The starting design is a 113-residue nanobody that sits against the strands and loops of a PRC-barrel domain-containing protein from unclassified Candidatus Rokubacteria, using all three CDRs and part of its framework.

Target: MMVVDSGDTVVGNVTGFTFDGSQRVLPAVVLERNGQRVGLLVHPDRFEGSGPSLAYESLDCTGQAWLNGPFVTLILPGTIEGPGQTVYIPDLSATPGLVTAQSLLQMGRCFTFQFDVSPAVPALPLVDLDTVFTPPFRLK

Starting nanobody: EVQLVESGGGVVQPGGSLRLSCVASRITSRLLFMAWYRQTPGNQRDWLATIRNNGKTEYADSVKGRFTVSRDNAKNTVYLQMNSLRPEDTALYYCRDELNNYWGQGTLVTVSS

Here is the predicted structure of the unmutated complex.
């Protein structure tokens, strides 16, 4: 069983299902891209990531984005942000450290406040999902 | 593994009040940036309110003045006090850890005469 887009492009094999509060069942897939495996949930019209929110040292959610651990090596948690559904993944080549963040990007909204991220690694952009897939999505 | 558990939902008449609770199962959550959302069938989850580790709160315009978010760090709990409830407030209510992207299972609020 797999998820496909409107043009029958394969998104990935279904690895499980998640029940949402509207009694809708959402398929989970592992997207393989550039040698990376990322777990995603698929809505009829969009994707949902399982990763933490993007944290920034700036006051306005600009510059280098950071992700809070723990970090998983087999299937990476993806964070989806931006109008093109950009997937961000942790840079597993970086040594985790402490970052004092000044802003947090959550579902397109930037929140300004100070908090520590530990362990933190850089967030790397992997793919803009809107350039690869076209909704609606369906099971096949 | 962190679990968030909502409670306090129920049936209430218009104009009534309810207090929802959200308890984190593990102290490691620290509740740095917590939020409340609600969802009606067939719709996306709507953001309602946020509370940060410094006590700062924010509210969606639709609930400002009627809902109050608060926290009790000793109980590792976040609350949503809902006053002046209306039939359109009927929904499944979720808490979320905004930093780590954890959702609770939800608690149902029904406002009906």
């Amino acid at each position: 069983m797999m998820v496909v887009d409107s043009g029958d492009t394969v998104v990935g094999n279904v690895t499980g299902f998640t029940f949402d509060g509207s009694q809708r069942v959402l398929p989970a897939v592992v997207l393989e891209r550039n040698g990376q495996r990322v777990g995603l949930l698929v809505h009829p019209d969009r994707f949902e990531g399982s990763g933490p929110s993007l944290a920034y040292e700036s006051l306005d959610c600009t510059g280098q984005a950071w992700l809070n651990g723990p970090f998983v090596t087999l299937i990476l948690p993806g964070t989806i942000e931006g109008p093109g559904q950009t997937v961000y993944i942790p840079d597993l080549s970086a040594t985790p450290g402490l970052v004092t963040a000044q802003s947090l990007l959550q579902m397109g909204r930037c929140f300004t406040f100070q908090f520590d991220v530990s362990p933190a690694v850089p967030a790397l952009p992997l793919v803009d999902l809107d350039t690869v897939f076209t909704p609606p999505f369906r099971l096949k | 593994e962190v679990q968030l558990v909502e409670s306090g939902g129920g049936v209430v008449q218009p104009g009534g009040s309810l207090r929802l609770s959200c308890v984190a199962s593990r102290i490691t959550s620290r509740l740095l940036f917590m939020a409340w959302y609600r969802q009606t069938p067939g719709n996306q989850r709507d953001w309602l309110a946020t509370i940060r580790n410094n006590g700062k709160t924010e509210y969606a315009d639709s609930v400002k003045g009627r809902f109050t978010v608060s926290r009790d760090n000793a109980k590792n709990t976040v609350y949503l006090q809902m006053n002046s409830l209306r039939p359109e407030d009927t929904a499944l209510y979720y808490c979320r850890d905004e930093l780590n992207n954890y959702w609770g299972q939800g608690t149902l609020v029904t406002v009906s005469s």

Numbering runs sequentially along each chain, with no antibody scheme. The binder's Phe33 and Arg52 rest on target Phe111 and Phe113, while CDR3 hydrogen-bonds to target Gly49, Gly51, Ser53, Asn68 and Gln106. From the framework, Tyr37 meets target Met107 and Trp47 meets target Arg109. The structures are computed rather than measured, so read every binding effect as a prediction.

Step 1 mutates asparagine 101 to glycine in CDR3, where the asparagine hydrogen-bonds to the backbone of target Gly49 and Gly51. This is predicted to hurt binding relative to the start. The variant has no reliable pose, plausibly because glycine removes the bonding amide and loosens the loop.

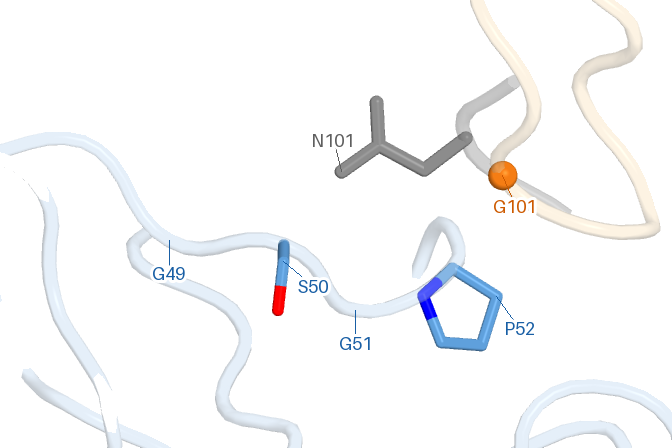
Asparagine 101 to glycine, with the old side chain in gray, the new residue in orange and target Gly49 to Pro52 in blue. Only one of the repeated predictions is pictured each time, with dashes for its possible hydrogen bonds; the text counts only contacts that most of the models share.

Step 2 combines phenylalanine 33 to valine (CDR1), asparagine 53 to tyrosine (CDR2) and asparagine 101 to phenylalanine. Phe33 lies against target Leu104, Phe111 and Phe113, Asn53 grazes target Phe113 and Gln114, and Asn101 makes the bonds just described. Modelled engagement fades, so the starting design stays. No convincing placement emerges, and the blame can't be assigned to any one mutation.

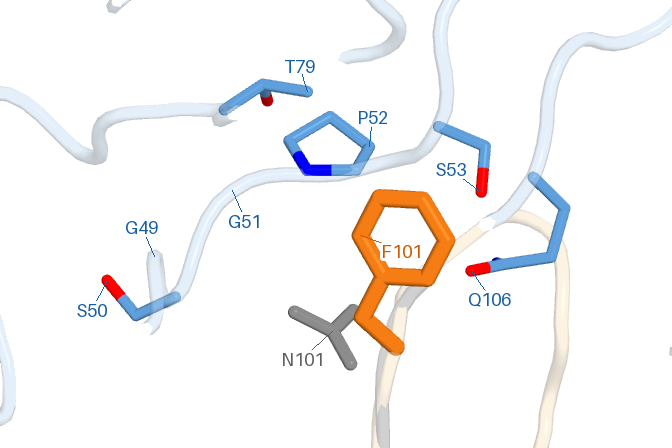
Asparagine 101 to phenylalanine, laid onto the earlier design's pose beside target Gly49 to Ser53 and Gln106.

Step 3 changes leucine 32 to tyrosine in CDR1, where the leucine only brushes target Phe113. The resulting binder is expected to grip far more firmly and becomes the best design so far. Tyr32 packs against target Phe115, binder Asn53 gains a hydrogen bond to the target's Gln114 backbone, and binder Glu58 forms a salt bridge with target Arg109. The larger ring probably reaches aromatic surface that leucine leaves uncovered.

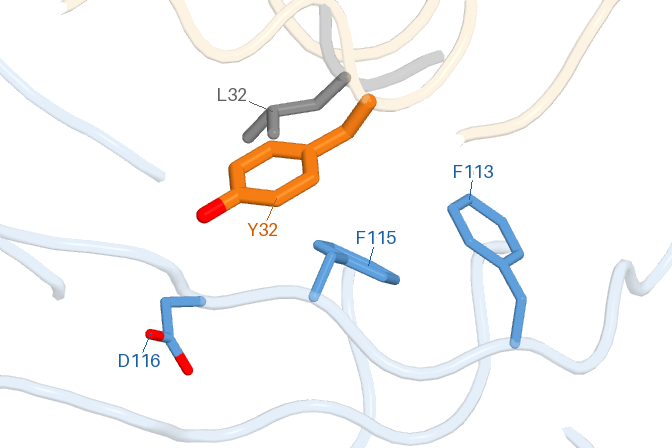
Leucine 32 to tyrosine, with target Phe113, Phe115 and Asp116.

With Tyr32 carried forward, step 4 tries leucine 99 to methionine in CDR3. Leu99 touches target Phe115 and pairs backbone to backbone with target Ser53. Predicted affinity drops sharply. Met99 keeps those contacts and adds target Asn68 and Val117, but the pose shifts. Fitting the longer side chain may unsettle the rest of this interface.

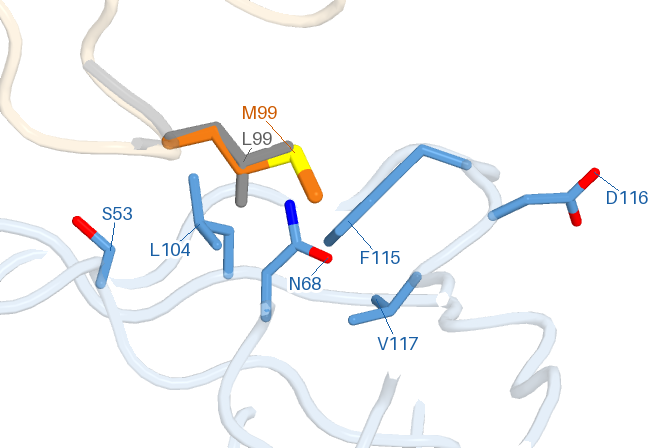
Leucine 99 to methionine, with target Ser53, Asn68, Phe115 and Val117.

Step 5 is glutamate 98 to glutamine, also in CDR3. Glu98 hydrogen-bonds through its backbone to target Ser53 and Gln106, and its side chain both bonds to and leans on that glutamine. The variant is predicted to associate much less readily than the best design so far. It has no dependable pose, so contacts can't explain why such a modest swap costs so much.

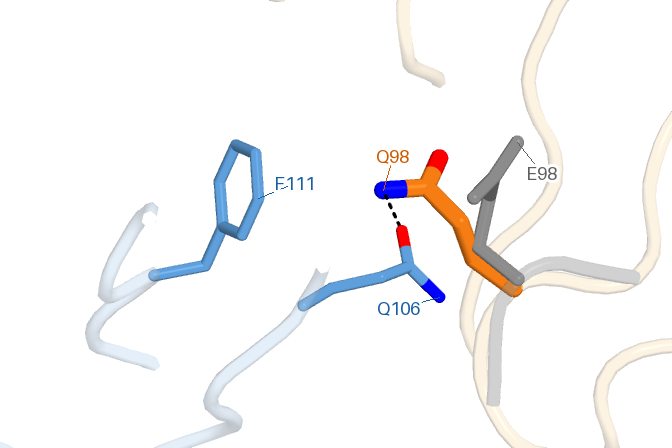
Glutamate 98 to glutamine, with target Gln106 and Phe111.

Step 6 takes the same glutamate 98 to aspartate, keeping the charge beside target Gln106. Judged against the best design so far, this greatly diminishes computed binding, and the placement is again uncertain. Charge alone seems insufficient, and the shorter side chain may fall short of its partner.

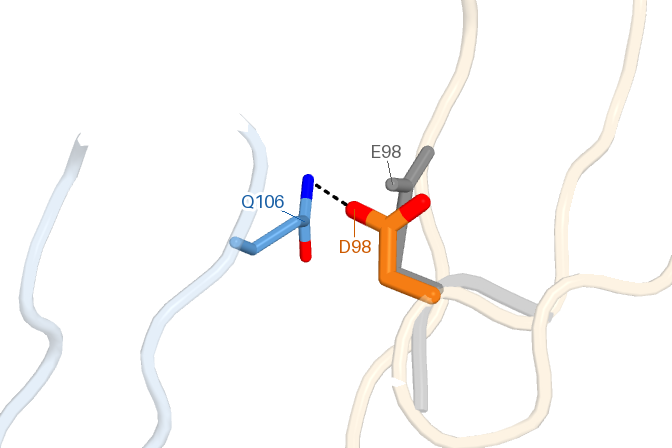
Glutamate 98 to aspartate, with target Gln106.

Step 7 tests asparagine 53 to tyrosine alone, replacing the residue bonded to the target's Gln114 backbone. The mutation is predicted to be highly detrimental to binding. No trustworthy pose results, perhaps because a bulky ring can't fit where the small amide does.

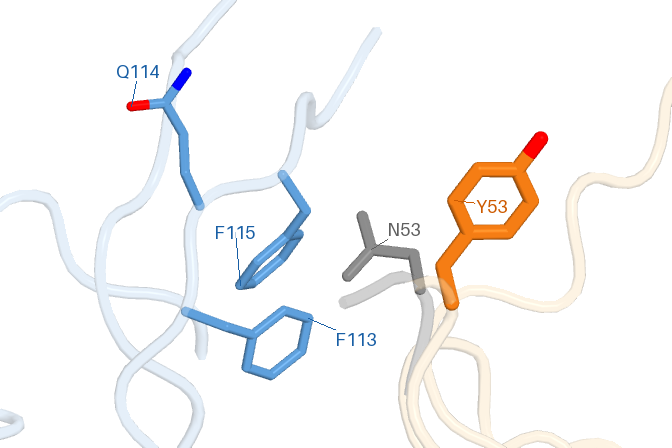
Asparagine 53 to tyrosine, with target Phe113, Gln114 and Phe115.

Step 8 mutates phenylalanine 33 to leucine, over target Leu104, Phe111 and Phe113. Engagement is expected to fade badly. Leu33 touches the same residues, and binder Gln39 and Trp47 pick up target Ser22 and Arg109 respectively, but binder Asn53 loses its hydrogen bond. Leucine presumably fills this aromatic patch less well than a flat ring does.

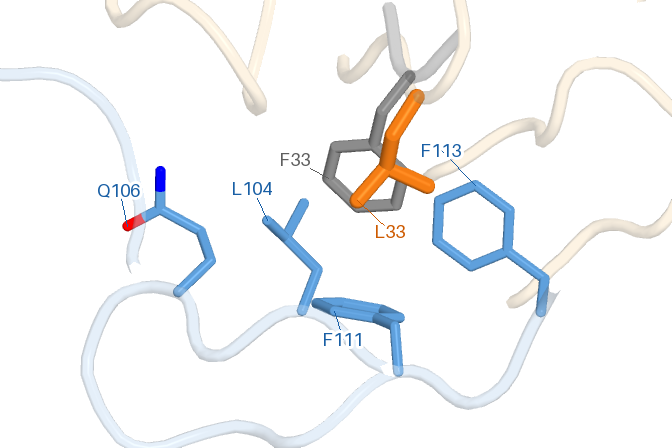
Phenylalanine 33 to leucine, with target Leu104, Gln106, Phe111 and Phe113.

Step 9 combines lysine 56 to arginine in CDR2 with arginine 96 to asparagine and leucine 99 to methionine in CDR3. Lys56 has no steady partner, Arg96 by now only skims target Gln106, and Leu99 holds target Ser53 and Phe115. The modelled grip is firmer, and all three mutations join Tyr32 in the best design so far.

Arg56 hydrogen-bonds to the target's Thr112 backbone, Asn96 bonds to target Gln106, and Met99 again adds target Asn68 and Val117. Binder Phe33 extends to target Phe115, and binder Tyr37 bonds to target Gln106 and rests on Met107. Meanwhile, binder Asn53 loses its bond to target Gln114, and Glu98 loses its side-chain bond to target Gln106. Since methionine alone fares poorly, its companions may either accommodate it or outweigh its cost.

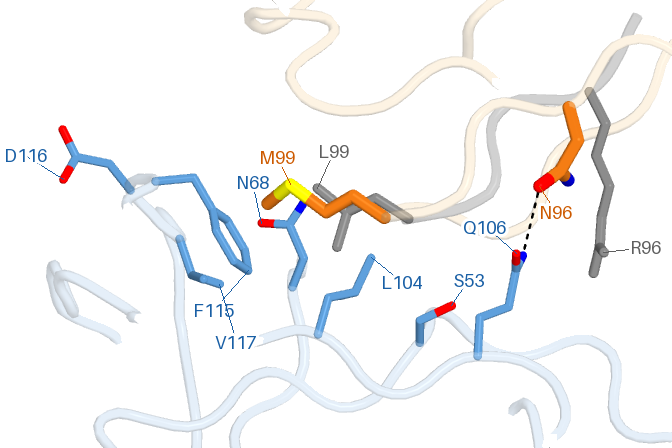
Leucine 99 to methionine and arginine 96 to asparagine, with target Ser53, Asn68, Gln106, Phe115 and Val117.

Step 10 changes phenylalanine 33 to isoleucine, where the ring now spans target Leu104, Phe111, Phe113 and Phe115. Computed affinity goes steeply down. Ile33 keeps only target Phe111 and Phe113, binder Tyr37 loses its hydrogen bond, and binder Asn53 and Asn54 come off target Phe113. As with leucine, a smaller aliphatic group seems a poor substitute for the ring.

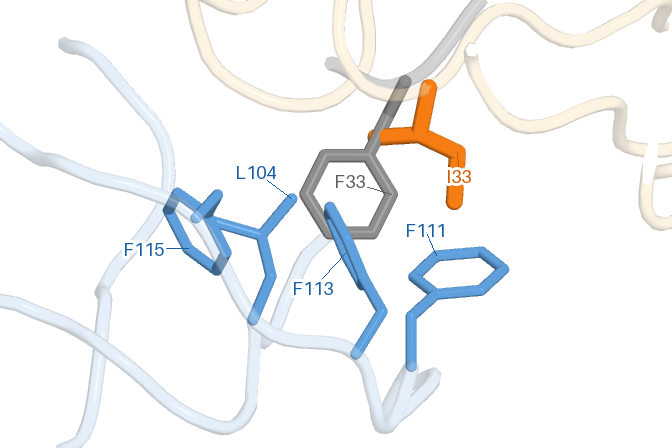
Phenylalanine 33 to isoleucine, with target Leu104, Phe111, Phe113 and Phe115.

Step 11 makes three mutations: arginine 52 to threonine and glutamate 58 to leucine in CDR2, plus methionine 99 to phenylalanine. Arg52 bonds to the target's Thr112 backbone and lies on its Phe113, Glu58 grazes target Phe111, and Met99 contacts target Ser53, Asn68, Phe115 and Val117. This variant is expected to associate less readily than the best design so far.

Thr52 keeps the packing but not the bond, Leu58 settles on target Phe111, and Phe99 retains methionine's partners. Binder Thr50 and Asn53 lose their packing on target Phe111 and Phe113 respectively. The CDR2 losses may matter, but no mutation is isolated.

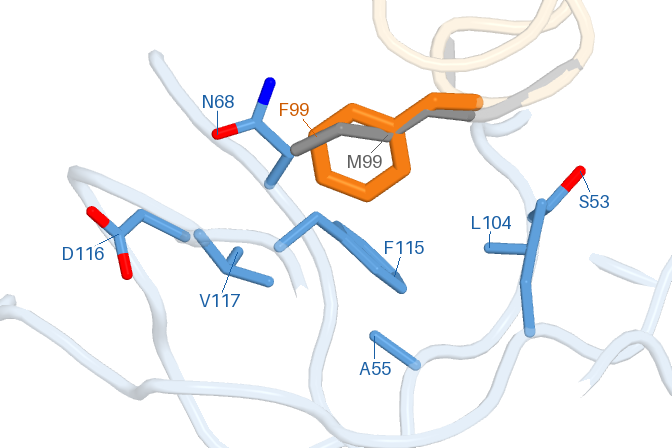
Methionine 99 to phenylalanine, with target Ser53, Asn68, Phe115 and Val117.

Step 12 mutates glutamate 58 to tryptophan, at that light contact with target Phe111. Against the best design so far, predicted binding is greatly diminished. The variant finds no settled pose, possibly because there is too little room for an indole.

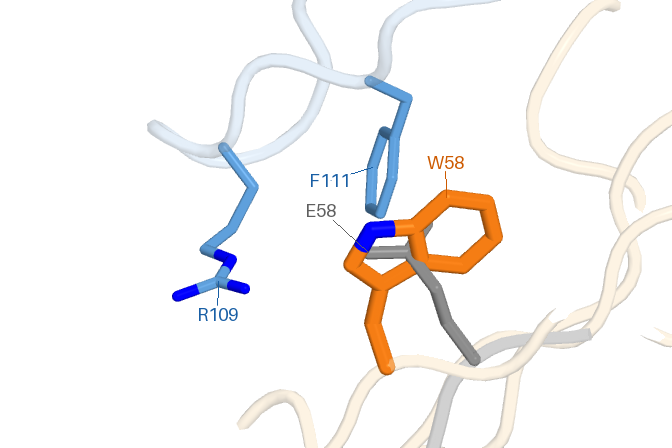
Glutamate 58 to tryptophan, with target Arg109 and Phe111.

Step 13 changes threonine 50 to valine in CDR2, where the threonine sits against target Phe111. This is expected to be very harmful to binding. Val50 keeps the contact and binder Arg45 gains a salt bridge to target Glu48, but the backbone of binder Glu98 lets go of target Gln106. Valine and threonine have similar shapes, so the hydroxyl may matter, though the contacts don't show how.

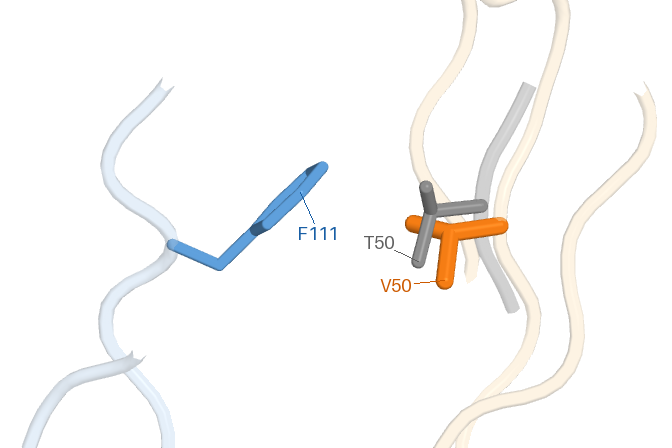
Threonine 50 to valine, with target Phe111.

Step 14 takes methionine 99 to threonine, replacing the side chain lying across target Asn68, Phe115 and Val117. Predicted engagement falls away sharply, and the pose is unreliable. A short, polar, branched residue probably can't cover this largely hydrophobic surface.

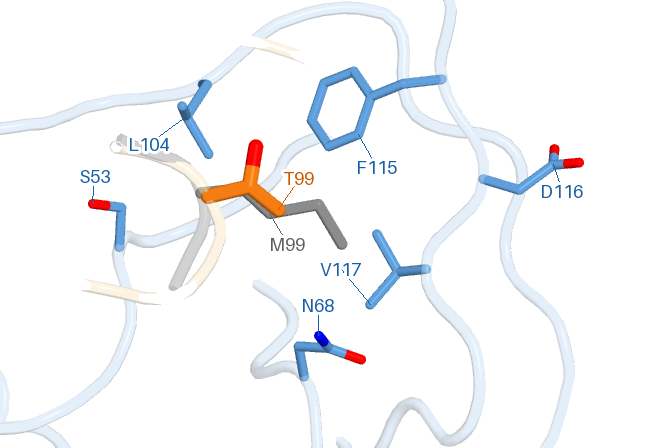
Methionine 99 to threonine, laid onto the earlier design's pose beside target Ser53, Asn68, Phe115 and Val117.

Step 15 is glutamate 98 to glutamine. Glu98 now packs against target Gln106 and Phe111, hydrogen-bonding only through its backbone, to target Ser53 and Gln106. The resulting binder is predicted to hold on more firmly than the best design so far, and the mutation is kept.

Gln98 retains those contacts and restores a side-chain bond to target Gln106. The contrast with step 5 may come from binder position 96: an arginine there could favor a nearby negative charge, whereas asparagine could suit a neutral amide. That remains an inference, since positions 56 and 99 also differ.

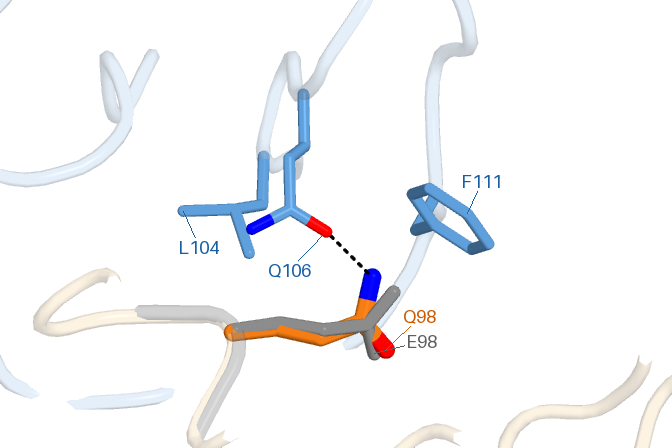
Glutamate 98 to glutamine, with target Leu104, Gln106 and Phe111.

The best design overall carries Tyr32, Arg56, Asn96, Gln98 and Met99. It is predicted to bind far better than the start, with a confidently modelled interface.

Final nanobody: EVQLVESGGGVVQPGGSLRLSCVASRITSRLYFMAWYRQTPGNQRDWLATIRNNGRTEYADSVKGRFTVSRDNAKNTVYLQMNSLRPEDTALYYCNDQMNNYWGQGTLVTVSS

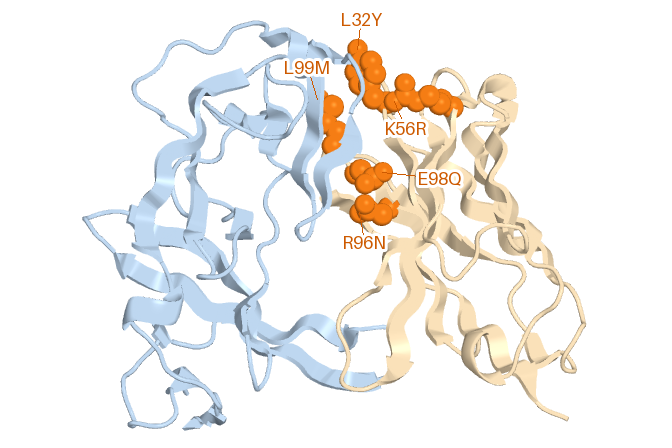
The whole final complex, with the target in pale blue, the binder in pale orange and side chains that differ from the start as orange spheres.

For this target, the predictions favor aromatic rings at binder positions 32 and 33, covering the target's hydrophobic patch of Leu104, Phe111, Phe113 and Phe115. In CDR3, they favor backbone bonds to target Ser53, a long hydrophobic side chain at 99, and amides at 96, 98 and 101 around target Gln106. In CDR2, the favored design keeps Thr50 and Asn53, with arginines at 52 and 56 bonding to the target's Thr112 backbone.

On the binder, they argue against aliphatic residues at 33, valine at 50, large rings at 53 or 58, aspartate at 98, threonine at 99 and glycine at 101. Met99 and Gln98 each fare badly when added alone to the Tyr32 design, so carry them over together with Arg56 and Asn96.